Minibinder design against the molybdopterin synthase sulfur carrier subunit

The target is the sulfur carrier subunit of molybdopterin synthase, a small protein that supplies sulfur for making the molybdenum cofactor.

Target sequence: MTTIRVVLPAPLRTMVGLEREVDVTVQGEVTQRAVLDVLEREYPALLGTIRGRADGRRRAFIRFFACEEDLSHEDPDAPLPEAVVAGREPYIVLGAMAGG

Starting design, a 94-residue minibinder: NLSEEEIEKRKEEFVERLMELRERLGLPSPEKEEEIKELIETIVEKEETEKLFEQMEEFFEEVASEDNPEYQIQFLEDFEEFLEILKARREKRQ

Predicted starting complex, target first:
Amino acid sequence: MTTIRVVLPAPLRTMVGLEREVDVTVQGEVTQRAVLDVLEREYPALLGTIRGRADGRRRAFIRFFACEEDLSHEDPDAPLPEAVVAGREPYIVLGAMAGG
Amino acid sequence: NLSEEEIEKRKEEFVERLMELRERLGLPSPEKEEEIKELIETIVEKEETEKLFEQMEEFFEEVASEDNPEYQIQFLEDFEEFLEILKARREKRQ
């Protein structure tokens, strides 16, 4: 099991009552998809805010960053960088959420 | 492969674009201009961070071009927080 530090945009943190970072525990291979799947399962109010409910695709105006790199166009099933897996760097969700 | 002069000019233009967006939204903040200049200077100081800067510019342009003030206001708040996170990461000595 691997604990991933996730940073959410302020509106999403407010929706679920979280501080700047939230810890997400992933079993198995640590990928963007795995992190987001656990995040949405643990915090169902986030469903549809980051990824579309029907297609599971990243919504417009949402970007994912880690280790000073935009991962938004990477394969969602590729392993996350070692520094993220080790807990040294956060996985950052950045986006414009108002009005969707 | 931009020269140092070109990168510095693009940083200045980016800050100007951010401030123009703030003014258009009715949220001018001269103190934010200086804060954002310092954040970008700290974050974008080497060749290897040029790609990050381009990615930040692309994201800003995507949101700024979407004639939607609610998106743009929320973006400004979240983007400025994001810059602070990047600065803190860069200031770590280890």

The site on the target centres on Phe61 and the strand residues Phe65, Ile92 and Leu94. Around them lie Pro9, Pro11, the tail from Gly95 to Gly99, and charged residues including Arg13, Arg20, Arg63, Glu68 and Glu89. The binder meets this surface with its third and fourth helices, and all substitutions are in the binder. Every structure and outcome here comes from a computer prediction, with nothing measured in the laboratory.

Step 1. R89A makes the modelled interaction stronger than in the starting design. On the binder's fourth helix, Arg89 lies against target Cys67 and forms salt bridges with Glu68 and Glu89, whereas alanine only grazes Glu89. Binder Ile85 gains contact with target Ile92, and binder Asp78 leaves Pro9. Giving up salt bridges looks costly, but binder Arg90 and Arg93 are nearby, so the acidic patch may be served with less crowding. This design becomes the running best.

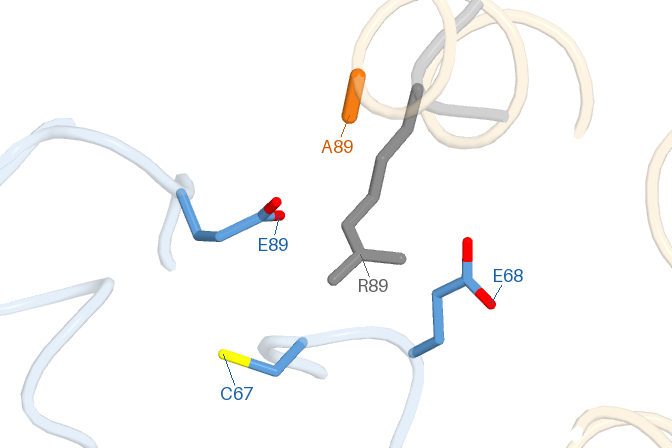
R89A beside target Cys67, Glu68 and Glu89, with the old side chain gray, the new one orange and the target's residues blue. Throughout, dashed lines are the polar contacts of just the one model drawn; the text counts only contacts that most of the models share.

Step 2. With F82Y, the modelled interaction gets weaker. Either ring, on the fourth helix, sits against target Phe65, Ile92 and Leu94. The added hydroxyl probably suits this hydrophobic patch poorly, since burying a polar group without a partner is costly. Elsewhere, binder Asp78 regains target Pro9 and binder Val63 loses Phe61. Phe82 stays.

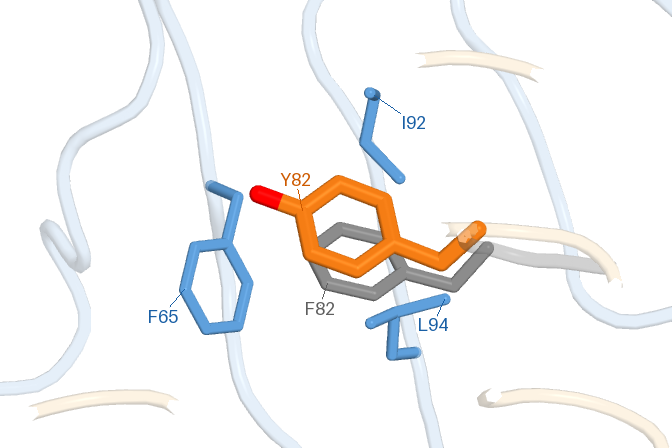
F82Y with target Phe65, Ile92 and Leu94.

Step 3. R93Y weakens the modelled interaction greatly. In the running best, Arg93 at the end of the fourth helix forms salt bridges with target Glu68 and Glu89. The tyrosine variant cannot be placed reliably on the target, so its contacts are unknown. With Arg89 already gone, this positive charge may be hard to spare, and it is retained.

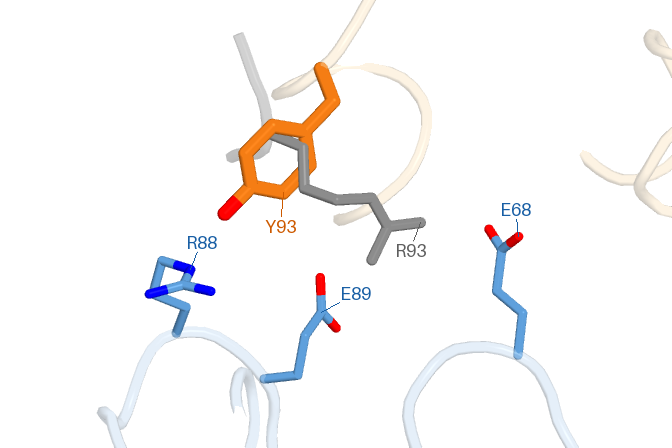
R93Y with target Glu68, Arg88 and Glu89.

Step 4. After F59I, the modelled interaction is weaker. Phe59, on the third helix, touches target Phe61, Arg63 and Leu94. Isoleucine keeps Arg63 and picks up Phe65 but loses Phe61 and Leu94, and the salt bridge from binder Lys51 to target Glu69 also disappears. A shorter, branched side chain seems unable to cover the same surface as the ring, so Phe59 remains.

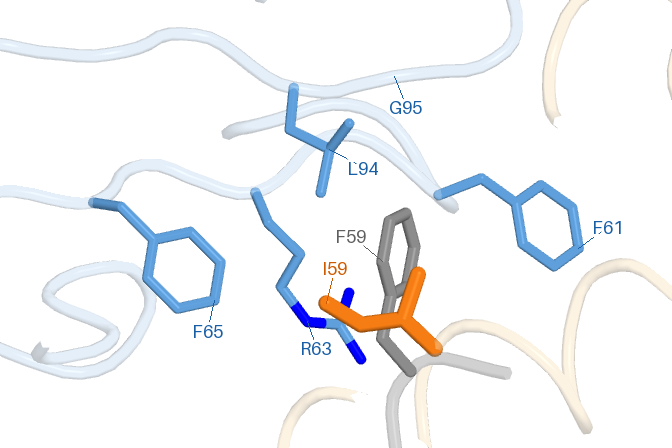
F59I among target Phe61, Arg63, Phe65, Leu94 and Gly95.

Step 5. L52R gives a much weaker modelled interaction. Leu52, on the third helix, rests against target Phe65 and Glu68. Neighbouring acids might seem to invite arginine, yet the prediction finds no dependable arrangement for this complex. The position may need a compact hydrophobic side chain beside Phe65, and it keeps its leucine.

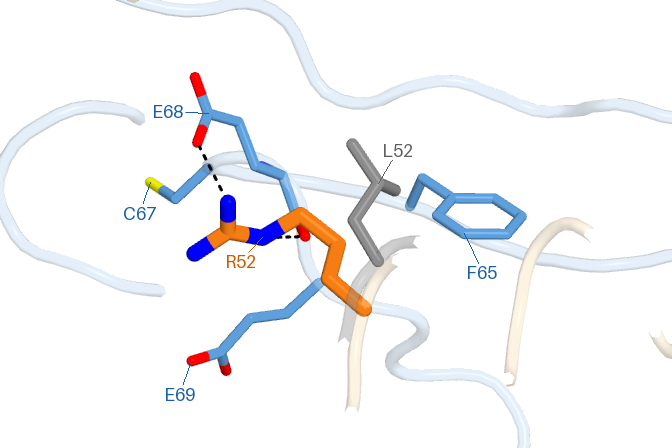
L52R near target Phe65, Cys67, Glu68 and Glu69.

Step 6. Q74S leaves the modelled interaction about the same. Gln74, on the fourth helix, touches target Pro11, while the shorter serine meets Ala96 and Met97 and hydrogen bonds to the Met97 backbone. Binder Asp78 gains target Pro9 and binder Val63 loses Phe61. These exchanges appear to balance, and the running best is unchanged.

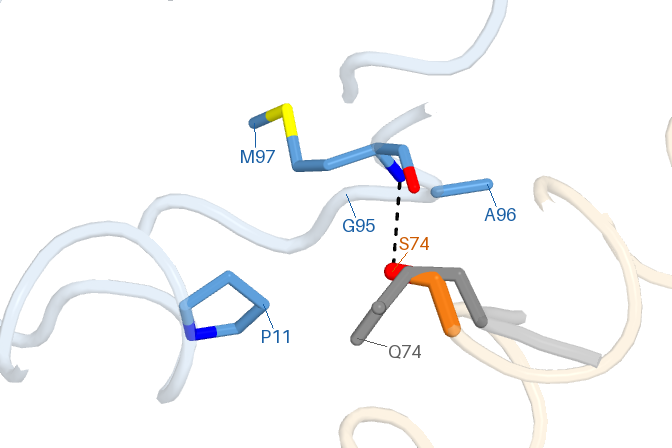
Q74S with target Pro11, Gly95, Ala96 and Met97.

Step 7. The modelled interaction holds level with Y71F. This fourth-helix ring contacts target Phe61 and Met97 with or without its hydroxyl, and phenylalanine adds Ala96. Binder Asp78 gains target Pro9 and a hydrogen bond to the Ala10 backbone, binder Arg93 settles against Glu68, and binder Val63 loses Phe61. The hydroxyl seems dispensable, but the running best keeps Tyr71.

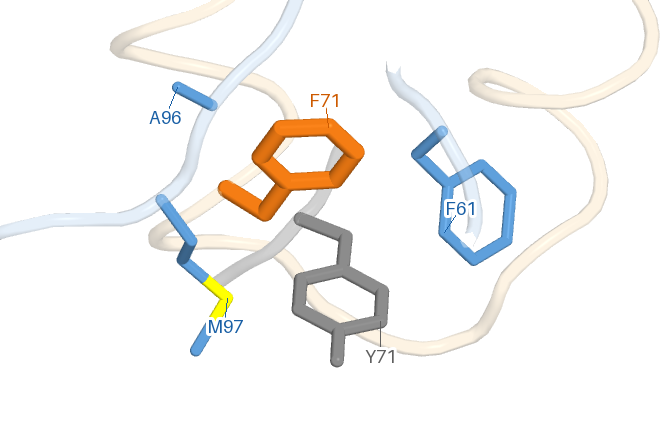
Y71F with target Phe61, Ala96 and Met97.

Step 8. K51R/E81D makes little difference to the modelled interaction. On the third helix, Arg51 keeps the salt bridge that Lys51 makes with target Glu69. On the fourth, Asp81 pairs with target Arg20 where Glu81 pairs with Arg13. Both substitutions preserve charge, which may explain the tolerance. Neither is carried forward.

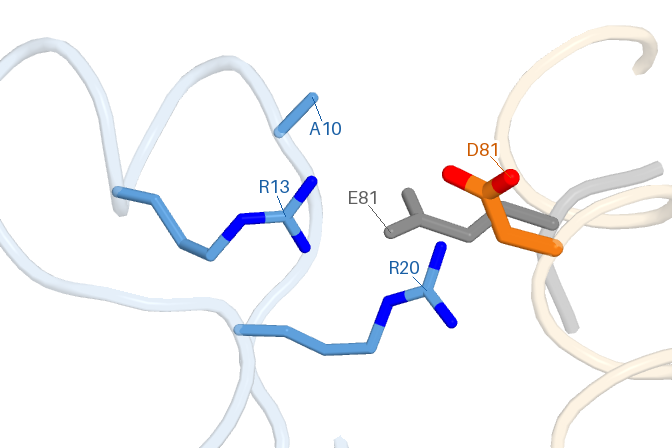
E81D with target Ala10, Arg13 and Arg20.

Step 9. Under D78E/A89S, the modelled interaction is essentially unchanged. Binder Asp78, on the fourth helix, touches target Gly95, while the longer glutamate reaches Pro9 and hydrogen bonds to the Ala10 backbone. Binder Ser89 brushes target Glu89 as lightly as alanine does. The separate effects cannot be told apart, and the pair is set aside.

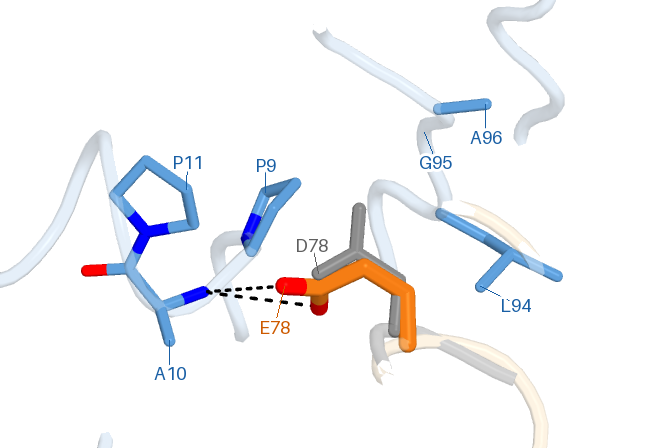
D78E near target Pro9, Ala10, Pro11 and Gly95.

Step 10. D78N strengthens the modelled interaction. Where aspartate simply touches target Gly95, asparagine hydrogen bonds to its backbone and lies against Pro9. Binder Phe59 gains target Gly95, and binder Gln74 gains contact and a backbone hydrogen bond with Ala98, though binder Tyr71 loses Met97. A neutral amide can donate hydrogen bonds and is easier to bury than either acid, which plausibly suits this uncharged stretch. Asn78 joins Ala89 in the running best.

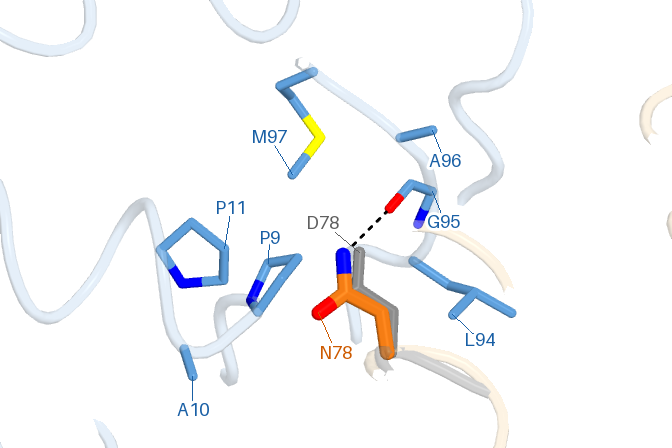
D78N near target Pro9, Pro11, Leu94 and Gly95.

Step 11. With Q55R/Q74S, the modelled interaction gets stronger. On the third helix, Arg55 stays against target Asp70 but lacks glutamine's hydrogen bond to that backbone. Its charge may complement the acid, although no salt bridge appears. Binder Ser74 retains target Ala96 and the Met97 backbone hydrogen bond while giving up Pro11 and Ala98.

Around them, binder Glu70 hydrogen bonds to the target Gly99 backbone, binder Tyr71 regains Met97, and binder Asn78 reaches Pro11. Binder Lys51 and Glu62 lose target Glu69 and Phe61, respectively. Q74S alone was neutral, but before Asn78 was present, so neither substitution can take sole credit. Both enter the running best.

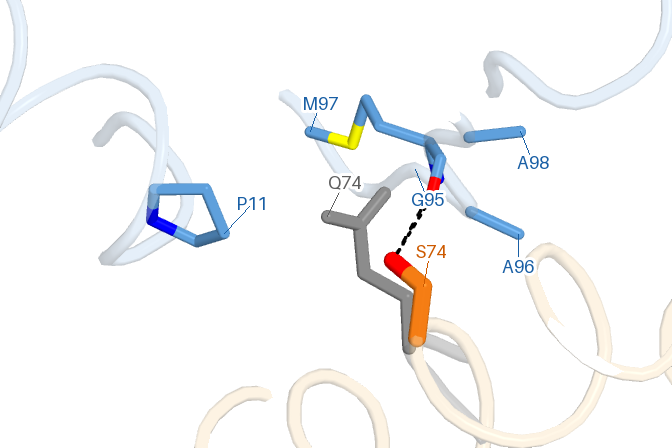
Q74S with target Pro11, Ala96, Met97 and Ala98.

Step 12. L52F makes the modelled interaction far weaker. The ring keeps leucine's contacts with target Phe65 and Glu68 and adds Glu69, while binder Ile85 loses target Ile92. These changes hardly explain so large a drop. Taken with L52R, the result suggests limited room for anything bigger than Leu52, which stays.

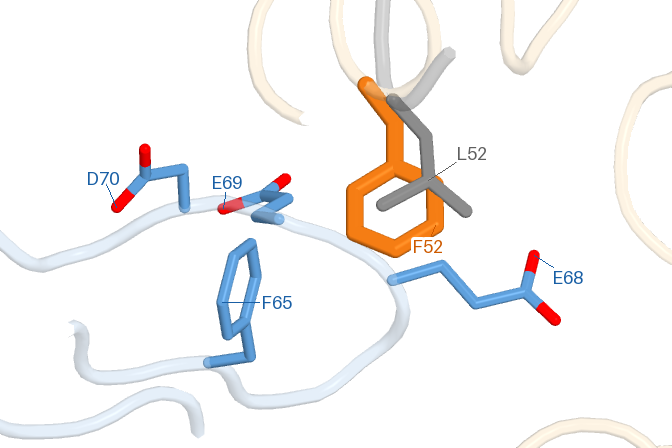
L52F with target Phe65, Glu68, Glu69 and Asp70.

Step 13. The modelled interaction weakens with F59M. Methionine keeps target Arg63 and Leu94 and adds Phe65, but loses Phe61. Binder Arg55, Glu62 and Arg90 gain contact with target Phe65, Phe61 and Glu68, respectively, while binder Asn78 loses Pro11. Both isoleucine and methionine miss Phe61, suggesting that this aromatic pairing matters. Phe59 is kept.

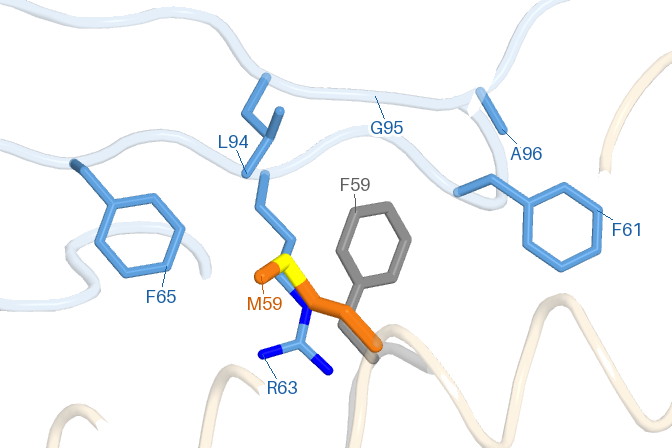
F59M among target Phe61, Arg63, Phe65 and Leu94.

Step 14. M56L yields a weaker modelled interaction. Met56, on the third helix, has no consistent contact with the target, whereas leucine touches Phe65. That added contact does not account for the loss; the branched side chain may disturb the binder's own packing. The substitution is dropped.

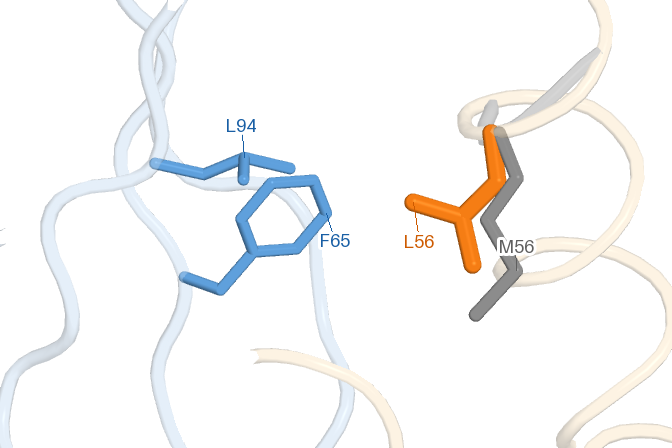
M56L near target Phe65 and Leu94.

Step 15. F79S sharply weakens the modelled interaction. Phe79, on the fourth helix, only skims target Leu94, and serine makes no lasting contact, though binder Glu62 regains target Phe61. So small an interface role suggests that the ring instead supports the binder's helices from within, where a small polar residue would leave a gap. The running best stands.

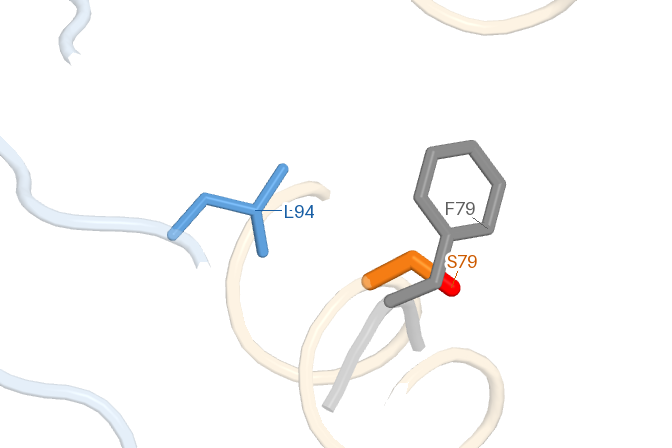
F79S near target Leu94.

Step 16. With F79M, the modelled interaction is weaker. Methionine grazes target Leu94 just as phenylalanine does, while binder Val63 gains target Ala96 and binder Asn78 loses Pro11. The loss is milder than with serine, consistent with hydrophobic bulk partly replacing the ring's structural role. Phe79 is retained.

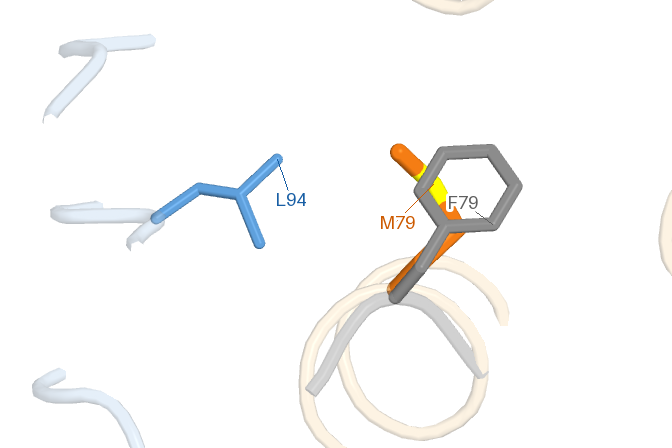
F79M near target Leu94.

The best design overall comes from step 11 and carries Q55R/Q74S/D78N/R89A. Its modelled interaction is far stronger than that of the starting design, and its interface is predicted with confidence.

Final design: NLSEEEIEKRKEEFVERLMELRERLGLPSPEKEEEIKELIETIVEKEETEKLFERMEEFFEEVASEDNPEYQISFLENFEEFLEILKAAREKRQ

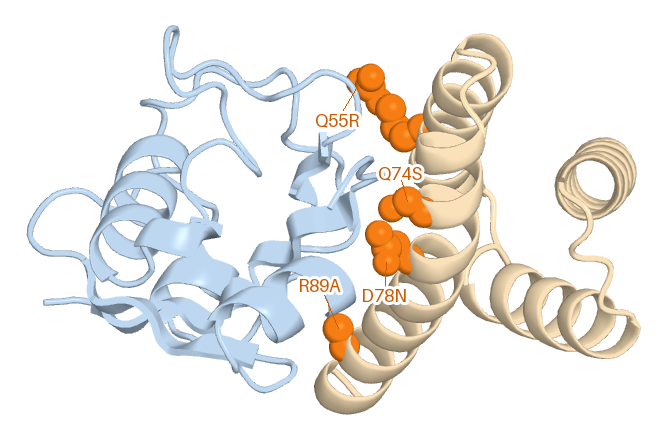
The whole final complex, with the target pale blue, the binder pale orange and the side chains that differ from the start as orange spheres.

The predictions favor a hydrophobic centre with closely fitted side chains: binder Leu52 against target Phe65, binder Phe59 against Phe61 and Leu94, and binder Phe82 over Phe65, Ile92 and Leu94. Binder Phe79 and Met56 are best left in place despite having little direct contact. Along the target's tail, the favored design has an aromatic ring at binder position 71, a neutral amide at 78, and a backbone hydrogen bond from position 74, which glutamine or serine can supply.

At the rim, the predictions favor binder Arg93 facing target Glu68 and Glu89, with a small residue at binder position 89. They accommodate either acid at binder position 81 near target Arg13 and Arg20, and favor binder Arg55 beside target Asp70 in combination with Ser74. They argue against a larger or charged side chain at binder position 52, a hydroxyl on the ring at 82, losing the ring at 59 or 79, and removing the charge at 93.